# Substitutions in a nanobody designed against a Maricaulis Rap1a immunity protein domain

Target, a Rap1a immunity protein domain-containing protein from Maricaulis: MPAPALLASLLFVQPVTAGFSEDPAQASIWLQQACRIQQVGYSGGVPVDHTEFCTCFDRNLREASTDDVYRVFALGSQGAVREQGLIEDWESARDTAAAEAGAMAPEVQASFTTILQSSLMACMNFSFQGE

Starting nanobody (VHH): QVQLVESGGGSVQPGESLRLSCQASGRISGDVEAAWYRQAPGKQRELVARIRGDGSTDYGDSAWGRFTISRDNTRNTVYLQMTSLNVEDTAVYYCNGVFTFDPAPFIELGYWGRGTQVTVSS

Predicted structure:
Amino acid sequence: MPAPALLASLLFVQPVTAGFSEDPAQASIWLQQACRIQQVGYSGGVPVDHTEFCTCFDRNLREASTDDVYRVFALGSQGAVREQGLIEDWESARDTAAAEAGAMAPEVQASFTTILQSSLMACMNFSFQGE
Amino acid sequence: QVQLVESGGGSVQPGESLRLSCQASGRISGDVEAAWYRQAPGKQRELVARIRGDGSTDYGDSAWGRFTISRDNTRNTVYLQMTSLNVEDTAVYYCNGVFTFDPAPFIELGYWGRGTQVTVSS
């Protein structure tokens, strides 16, 4: 197993879109799955208990985001849940999210926190309360 | 965007020490962790040291007992102090930073520096 294969792998990892779907429907699946995992960590229960909240959150993110911003949120969310997510190579997902975000205009990047905050707040009425 | 810049690499003799620095710049939000990785020719990139936001650390097997990762938050800089260097430590050393956004860490973004060469030869 010669070293050139590892160098070739690094070259193939460089393209930001080569390893991940660009379909917004797939991004929605990634976002909602990661959301449910994170909500179990915050509020308890099991993932299905968080379906209403995470459906609302995903819808709000999709409505507030261009396709490229939404994709960054989806890949970054899989990076945040790591081994628990749907993307096996979650480190590449968060690296790709960072590279794609970095290619955006500064004002777009500055809007990420506001989009995330507003979308969370819009959906608090659907929050699961375990105890 | 976040940019990570490594410095402090160079050529040294076995037994000598080096201190690597990784300075982060740009719009930094929530700091999740920072790490040093290295890649020698013909080998896979491997973890050298990691420091988390709470200050806890992990070390790779090759670094244990010889290398120390530390952070200076006032300078947005992570250091790798390397001692007792030997020829097997020759590699490009990469800084990795992982960041998130307030108020909740729903996403993580991973950033890499371009690397700094460390060469240990007699």

The site was mostly helical, with nonpolar target residues such as F57, F73, F112 and L116 alongside polar Q38, charged R94 and D95, and R82 on a loop. The binder approached it mainly through CDR3. Numbering is sequential along each chain, not by an antibody scheme.

All structures and outcomes came from computational prediction, and nothing was measured in the laboratory. Each round was built on and compared with the baseline, the best design up to that point.

## Round 1: E108D

E108D in CDR3 made predicted binding much weaker. Binder E108 had formed salt bridges with target R82 and R94, lain against A80 and shared a backbone hydrogen bond with G76. The variant could not be placed reliably. Aspartate keeps the charge but is one methylene shorter, so it probably could not reach both arginines. The starting design remained the baseline.

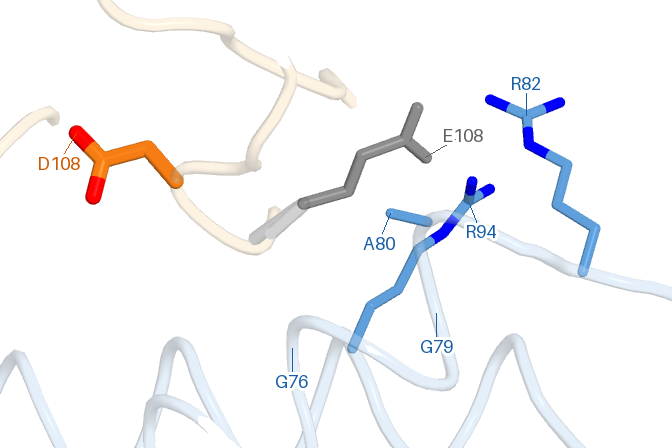
E108D overlaid on the baseline pose near target G76, A80, R82 and R94, with the old side chain gray, the new one orange and target residues blue, as in all close-ups. These views use one predicted model apiece and draw its polar contacts as dashes; the description keeps to bonds found in a majority of the models.

## Round 2: N96Y/L109V

Predicted binding was far weaker with N96Y/L109V, and the pair was discarded. In CDR3, N96 had only grazed target R94, while L109 had rested on target A97 and A98. No dependable pose emerged. The shorter valine may have fallen short of the alanines, or tyrosine may have crowded the base of the loop.

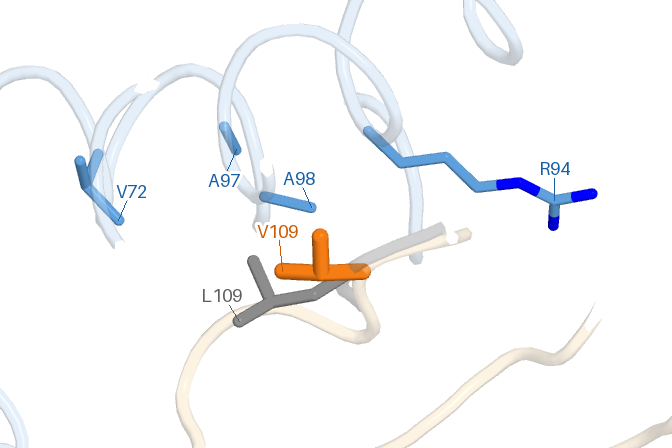
L109V superposed on the baseline pose, with target V72, R94, A97 and A98.

## Round 3: L109D/G110N

The CDR3 pair L109D/G110N greatly weakened predicted binding and was not kept. Binder L109 had covered target A97 and A98, and G110 had made a backbone hydrogen bond with target R94. The variant's placement was uncertain. A carboxylate is a poor partner for alanine methyl groups, but the effect of the asparagine could not be separated from it.

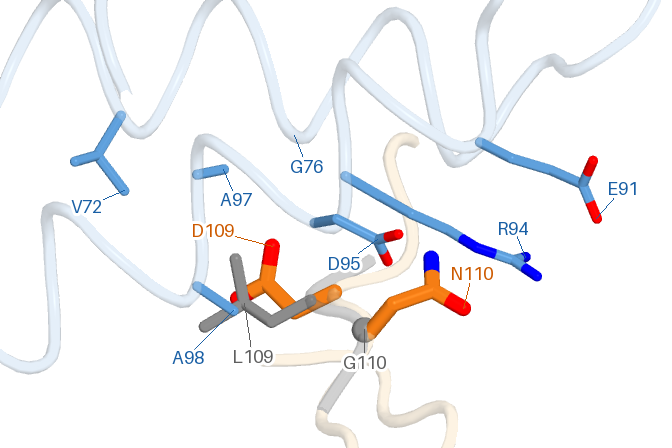
L109D/G110N overlaid on the baseline pose, near target R94, D95, A97 and A98.

## Round 4: E33Q/I107T

With E33Q/I107T, predicted binding fell sharply, so the baseline stood. E33 in CDR1 had formed a salt bridge with target R82, and I107 in CDR3 had sat against target F73, G76 and S77. The complex was no longer modelled with confidence. Glutamine removes the charge and threonine gives up nonpolar surface, and either loss could have been responsible.

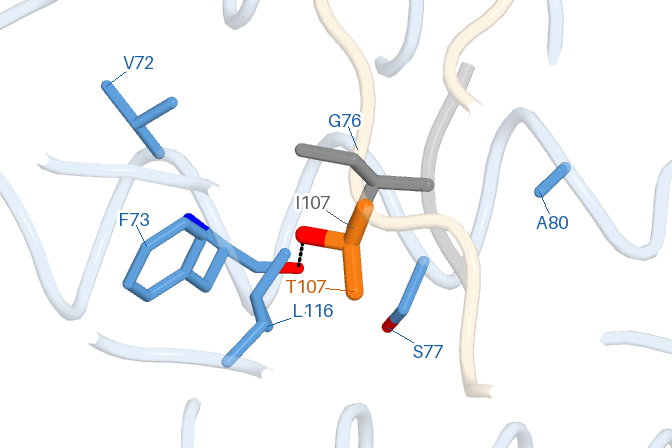
I107T with target F73, G76, S77 and L116.

## Round 5: F106Y/I107H

F106Y/I107H, at neighbouring CDR3 positions, gave much weaker predicted binding and was dropped. Binder F106 had nestled among target Q38, Y42, F57 and L120, with a backbone hydrogen bond to Q38, while I107 had covered F73, G76 and S77. No trustworthy pose was found. Both substitutions add polar atoms, which may have been costly to bury here.

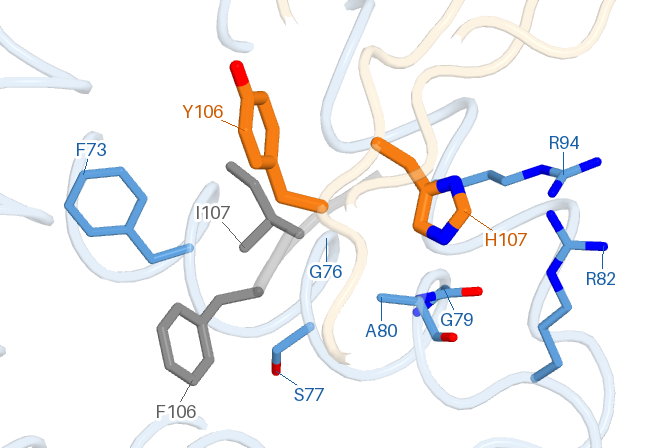
F106Y/I107H placed on the baseline pose, with target F73, G76, S77, A80 and R82.

## Round 6: I28T

Predicted binding was weaker after I28T in CDR1, and isoleucine was retained. Binder I28 had made no persistent contact with the target, yet the variant lacked a reliable pose. The contacts did not explain this, although an effect on the shape of CDR1 was possible.

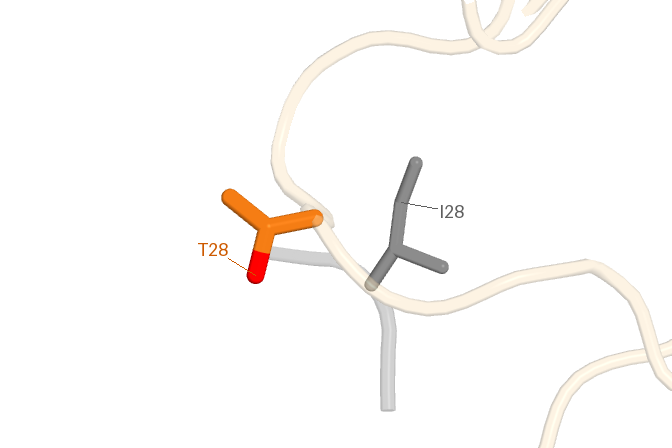
I28T overlaid on the baseline pose, with no target residue near enough to draw.

## Round 7: D102M

D102M in CDR3 left predicted binding far weaker and was not adopted. Binder D102 had merely brushed target T113, and the methionine variant could not be positioned with confidence. So light a contact hardly accounted for the loss; the aspartate may instead have helped shape the loop or suited a solvent-exposed position.

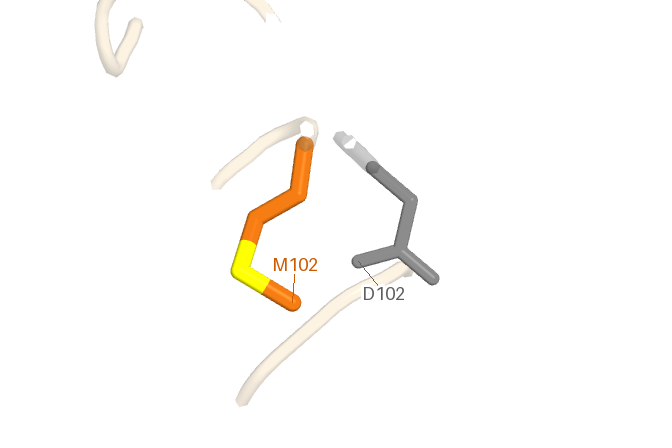
D102M, with no target residue within drawing range.

## Round 8: P105Y

P105Y, also in CDR3, produced a large drop in predicted binding, leaving the baseline unchanged. Binder P105 had only skimmed target Q38 and Y42, and no convincing pose was obtained with tyrosine. Proline restricts the backbone, so it may have mattered chiefly by positioning the adjacent F106.

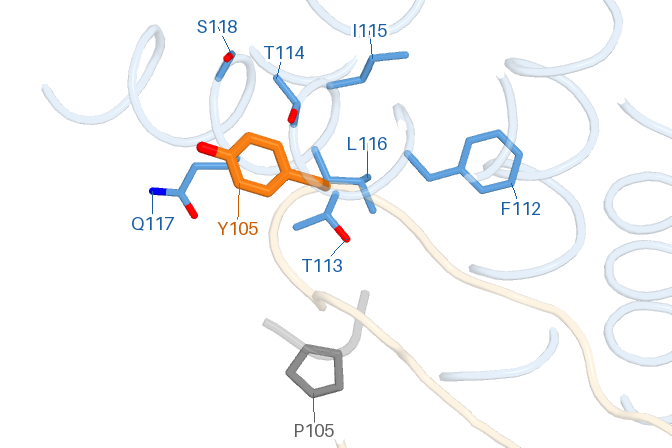
P105Y superposed on the baseline pose, with target F112, T113, L116 and Q117.

## Round 9: P103G/G110S

Predicted binding became much stronger with P103G/G110S in CDR3, and this design became the baseline. Binder P103 had pressed against target Q117, whereas glycine made only glancing contact with Q117 and L120. Binder S110 kept the backbone hydrogen bond to target R94, and added close contact with R94 and D95 and a hydrogen bond to D95. Elsewhere, binder F101 and A104 gained contact with target T113 and Q117, respectively, while F106 left Y42.

A small hydroxyl side chain is a natural partner for a carboxylate, and glycine may have let the loop settle differently. Neither substitution was tested alone, so the gain belonged to the pair.

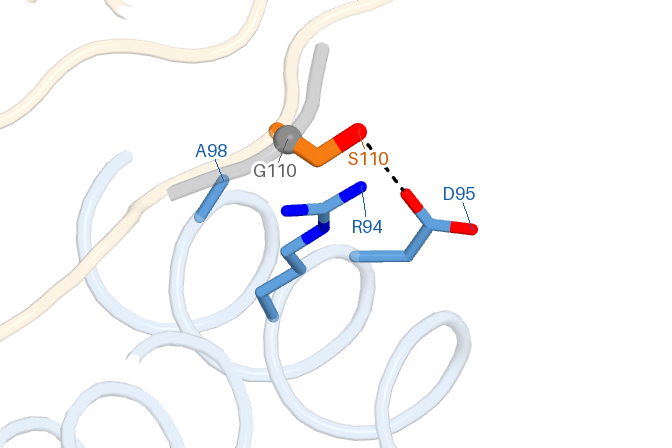
G110S with target R94, D95 and A98.

## Round 10: G53R

G53R in CDR2 strengthened predicted binding and was carried forward into a new baseline. Neither glycine nor arginine touched the target consistently. Binder F101 lost its contact with target T113, and binder D102 lost a backbone hydrogen bond to target Q117. These changes did not explain the improvement, which may have arisen indirectly within the nanobody.

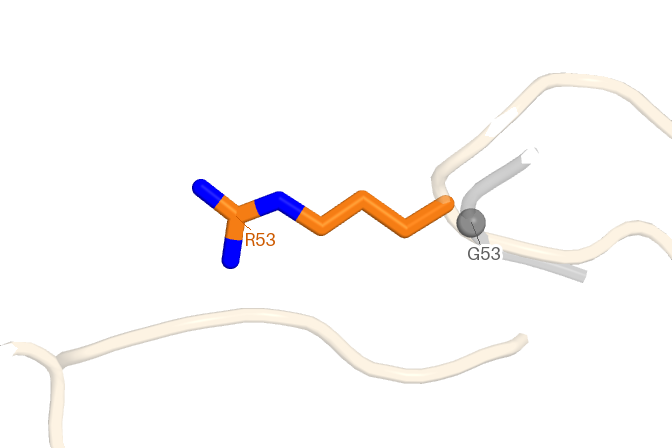
G53R, with no target residue close enough to be shown.

## Round 11: G103L

G103L in CDR3 made predicted binding far weaker, so glycine stayed. Leucine lay against target Q117, which glycine had scarcely reached, and binder I107 gained contact with target L116. The added contacts thus brought no net benefit. Both proline and leucine at 103 belonged to lower-ranked designs, suggesting that backbone freedom mattered more here than covering Q117.

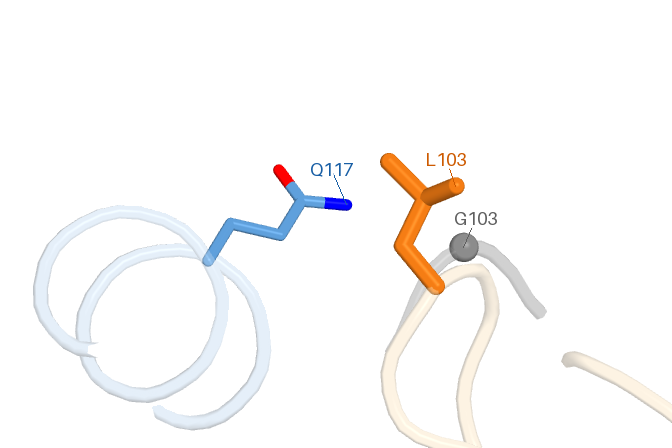
G103L beside target Q117.

## Round 12: E108Y/S110R

Much weaker predicted binding followed E108Y/S110R in CDR3, and neither substitution was kept. Binder E108 had bridged target R82 and R94, and S110 had hydrogen-bonded to target D95. The variant had no well-defined pose. Tyrosine cannot form those salt bridges, and arginine would put a bulky positive group beside target R94; either could have disrupted this patch.

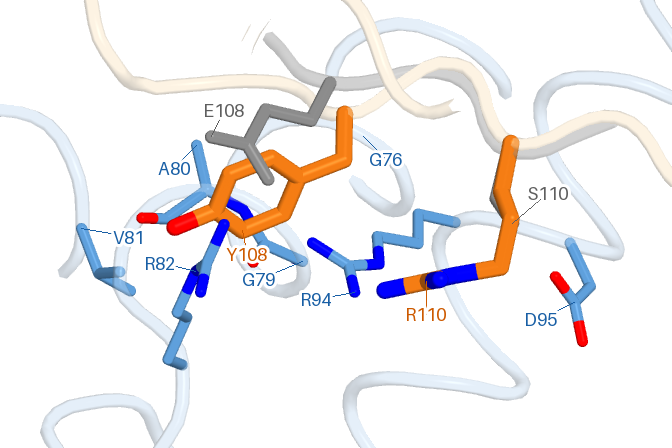
E108Y/S110R overlaid on the baseline pose, with target A80, R82, R94 and D95.

## Round 13: E108D/S110T

E108D/S110T greatly reduced predicted binding, and the baseline held. Both CDR3 substitutions preserved the functional groups that had engaged target R82, R94 and D95, yet the pose became unreliable. E108D alone had caused a large loss in round 1 and may have sufficed again, so this round said little about threonine at binder position 110.

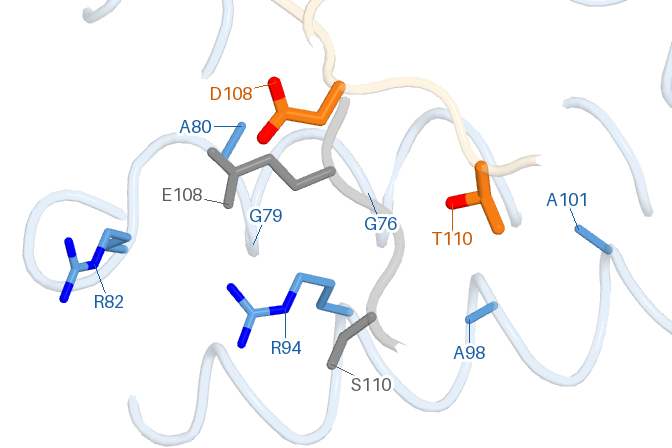
E108D/S110T with target G76, A80, R82, R94 and A98.

## Round 14: D31L

For D31L in CDR1, predicted binding was much weaker, and aspartate was kept. Neither side chain had a lasting target contact, and the contacts did not account for the loss. Binder I107 gained contact with target L116, as in round 11, again with no overall benefit.

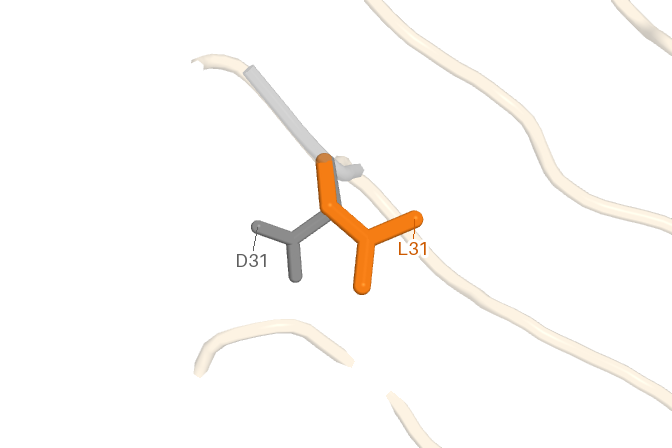
D31L, with no target residue near enough to appear.

## Round 15: D102S/F106T

D102S/F106T in CDR3 caused a steep fall in predicted binding and was set aside. In the baseline, binder F106 had fitted among target L31, C35, Q38, F57, S77 and L116. Threonine lost that packing, although it kept the backbone hydrogen bond to Q38 and added hydrogen bonds to Q38 and Y42. Binder S102 made a backbone hydrogen bond to target Q117, which D102 had only grazed.

The pose shifted: binder A104 moved from target L116 to F53 and F57, binder P105 met target A34, and binder E33 lost its salt bridges to target R82 and R94. The new hydrogen bonds probably could not replace a buried aromatic ring, though D102S may also have contributed.

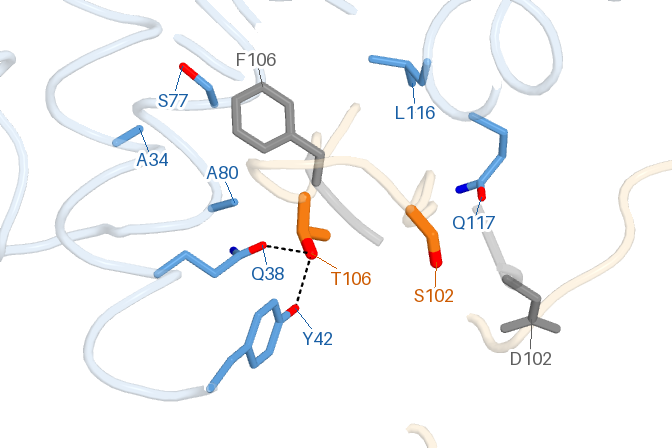
D102S/F106T with target A34, Q38, Y42, S77, L116 and Q117.

## Round 16: I107Q

Predicted binding was far weaker with I107Q in CDR3, so isoleucine remained. Binder I107 had lain across target F73, G76 and S77, and the glutamine variant found no dependable pose. This single substitution suggested that the surface favors a nonpolar side chain, consistent with the paired threonine and histidine variants of rounds 4 and 5.

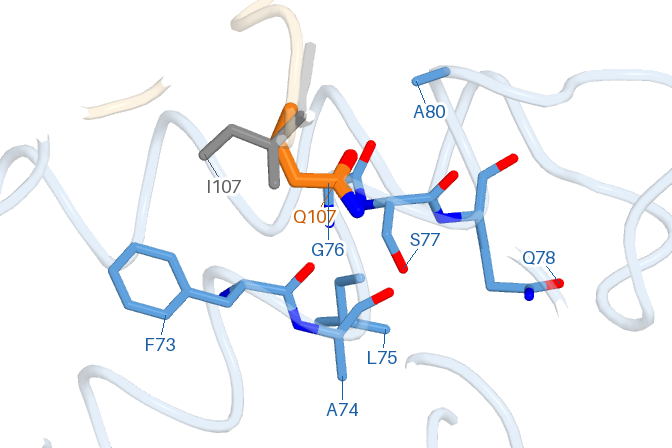
I107Q placed on the baseline pose, with target F73, G76, S77 and A80.

## Round 17: L109V/Y111W

L109V/Y111W in CDR3 weakened predicted binding severely and was not retained. Binder L109 had contacted target A97 and A98, and Y111 had rested on A98. The variant's position was uncertain. Valine also featured in the loss in round 2, hinting that leucine's length mattered, but it was never tested alone and the larger tryptophan may have fitted poorly.

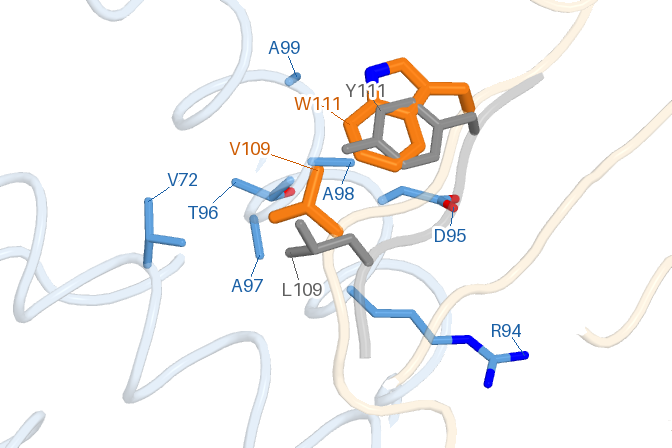
L109V/Y111W superposed on the baseline pose, with target R94, D95, A97 and A98.

## The best design and what the target favors

The best design was the round 10 baseline, G53R/P103G/G110S, with a confidently modelled interface and much stronger predicted binding than the starting nanobody.

Final sequence: QVQLVESGGGSVQPGESLRLSCQASGRISGDVEAAWYRQAPGKQRELVARIRRDGSTDYGDSAWGRFTISRDNTRNTVYLQMTSLNVEDTAVYYCNGVFTFDGAPFIELSYWGRGTQVTVSS

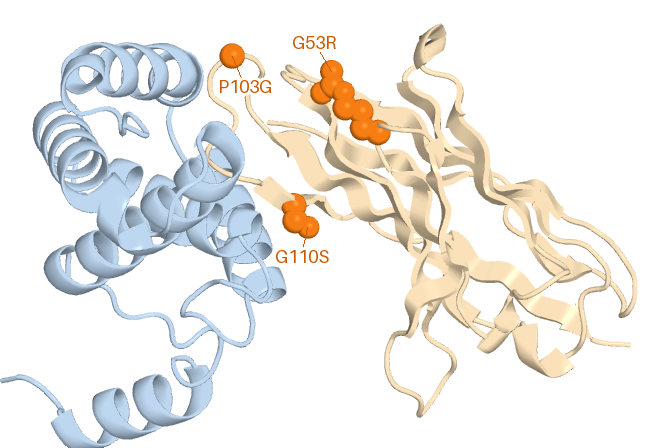
The final complex, with the target pale blue, the binder pale orange and side chains that differ from the start as orange spheres.

The predictions favored an interface carried by binder positions 106 to 111. Its nonpolar part used phenylalanine at 106 among target L31, C35, F57 and L116, isoleucine at 107 on target F73, and leucine at 109 and tyrosine at 111 over target A97 and A98. Its polar part used full-length glutamate at 108, joined by binder E33, against target R82 and R94. Serine at 110, favored together with glycine at 103, hydrogen-bonded to target D95, as did the framework residue W112. Binder V98, F101 and A104 added packing on target R94, F112 and L116, respectively.

The clearest changes to avoid, according to the predictions, were shortening binder E108, making I107 polar and placing large side chains at 102, 103 or 105. The preferences at 33, 106 and 109 to 111 rested on paired substitutions and were less certain. Binder I28, D31 and R53 were favored despite having no steady target contact, so such positions should not be assumed free to vary.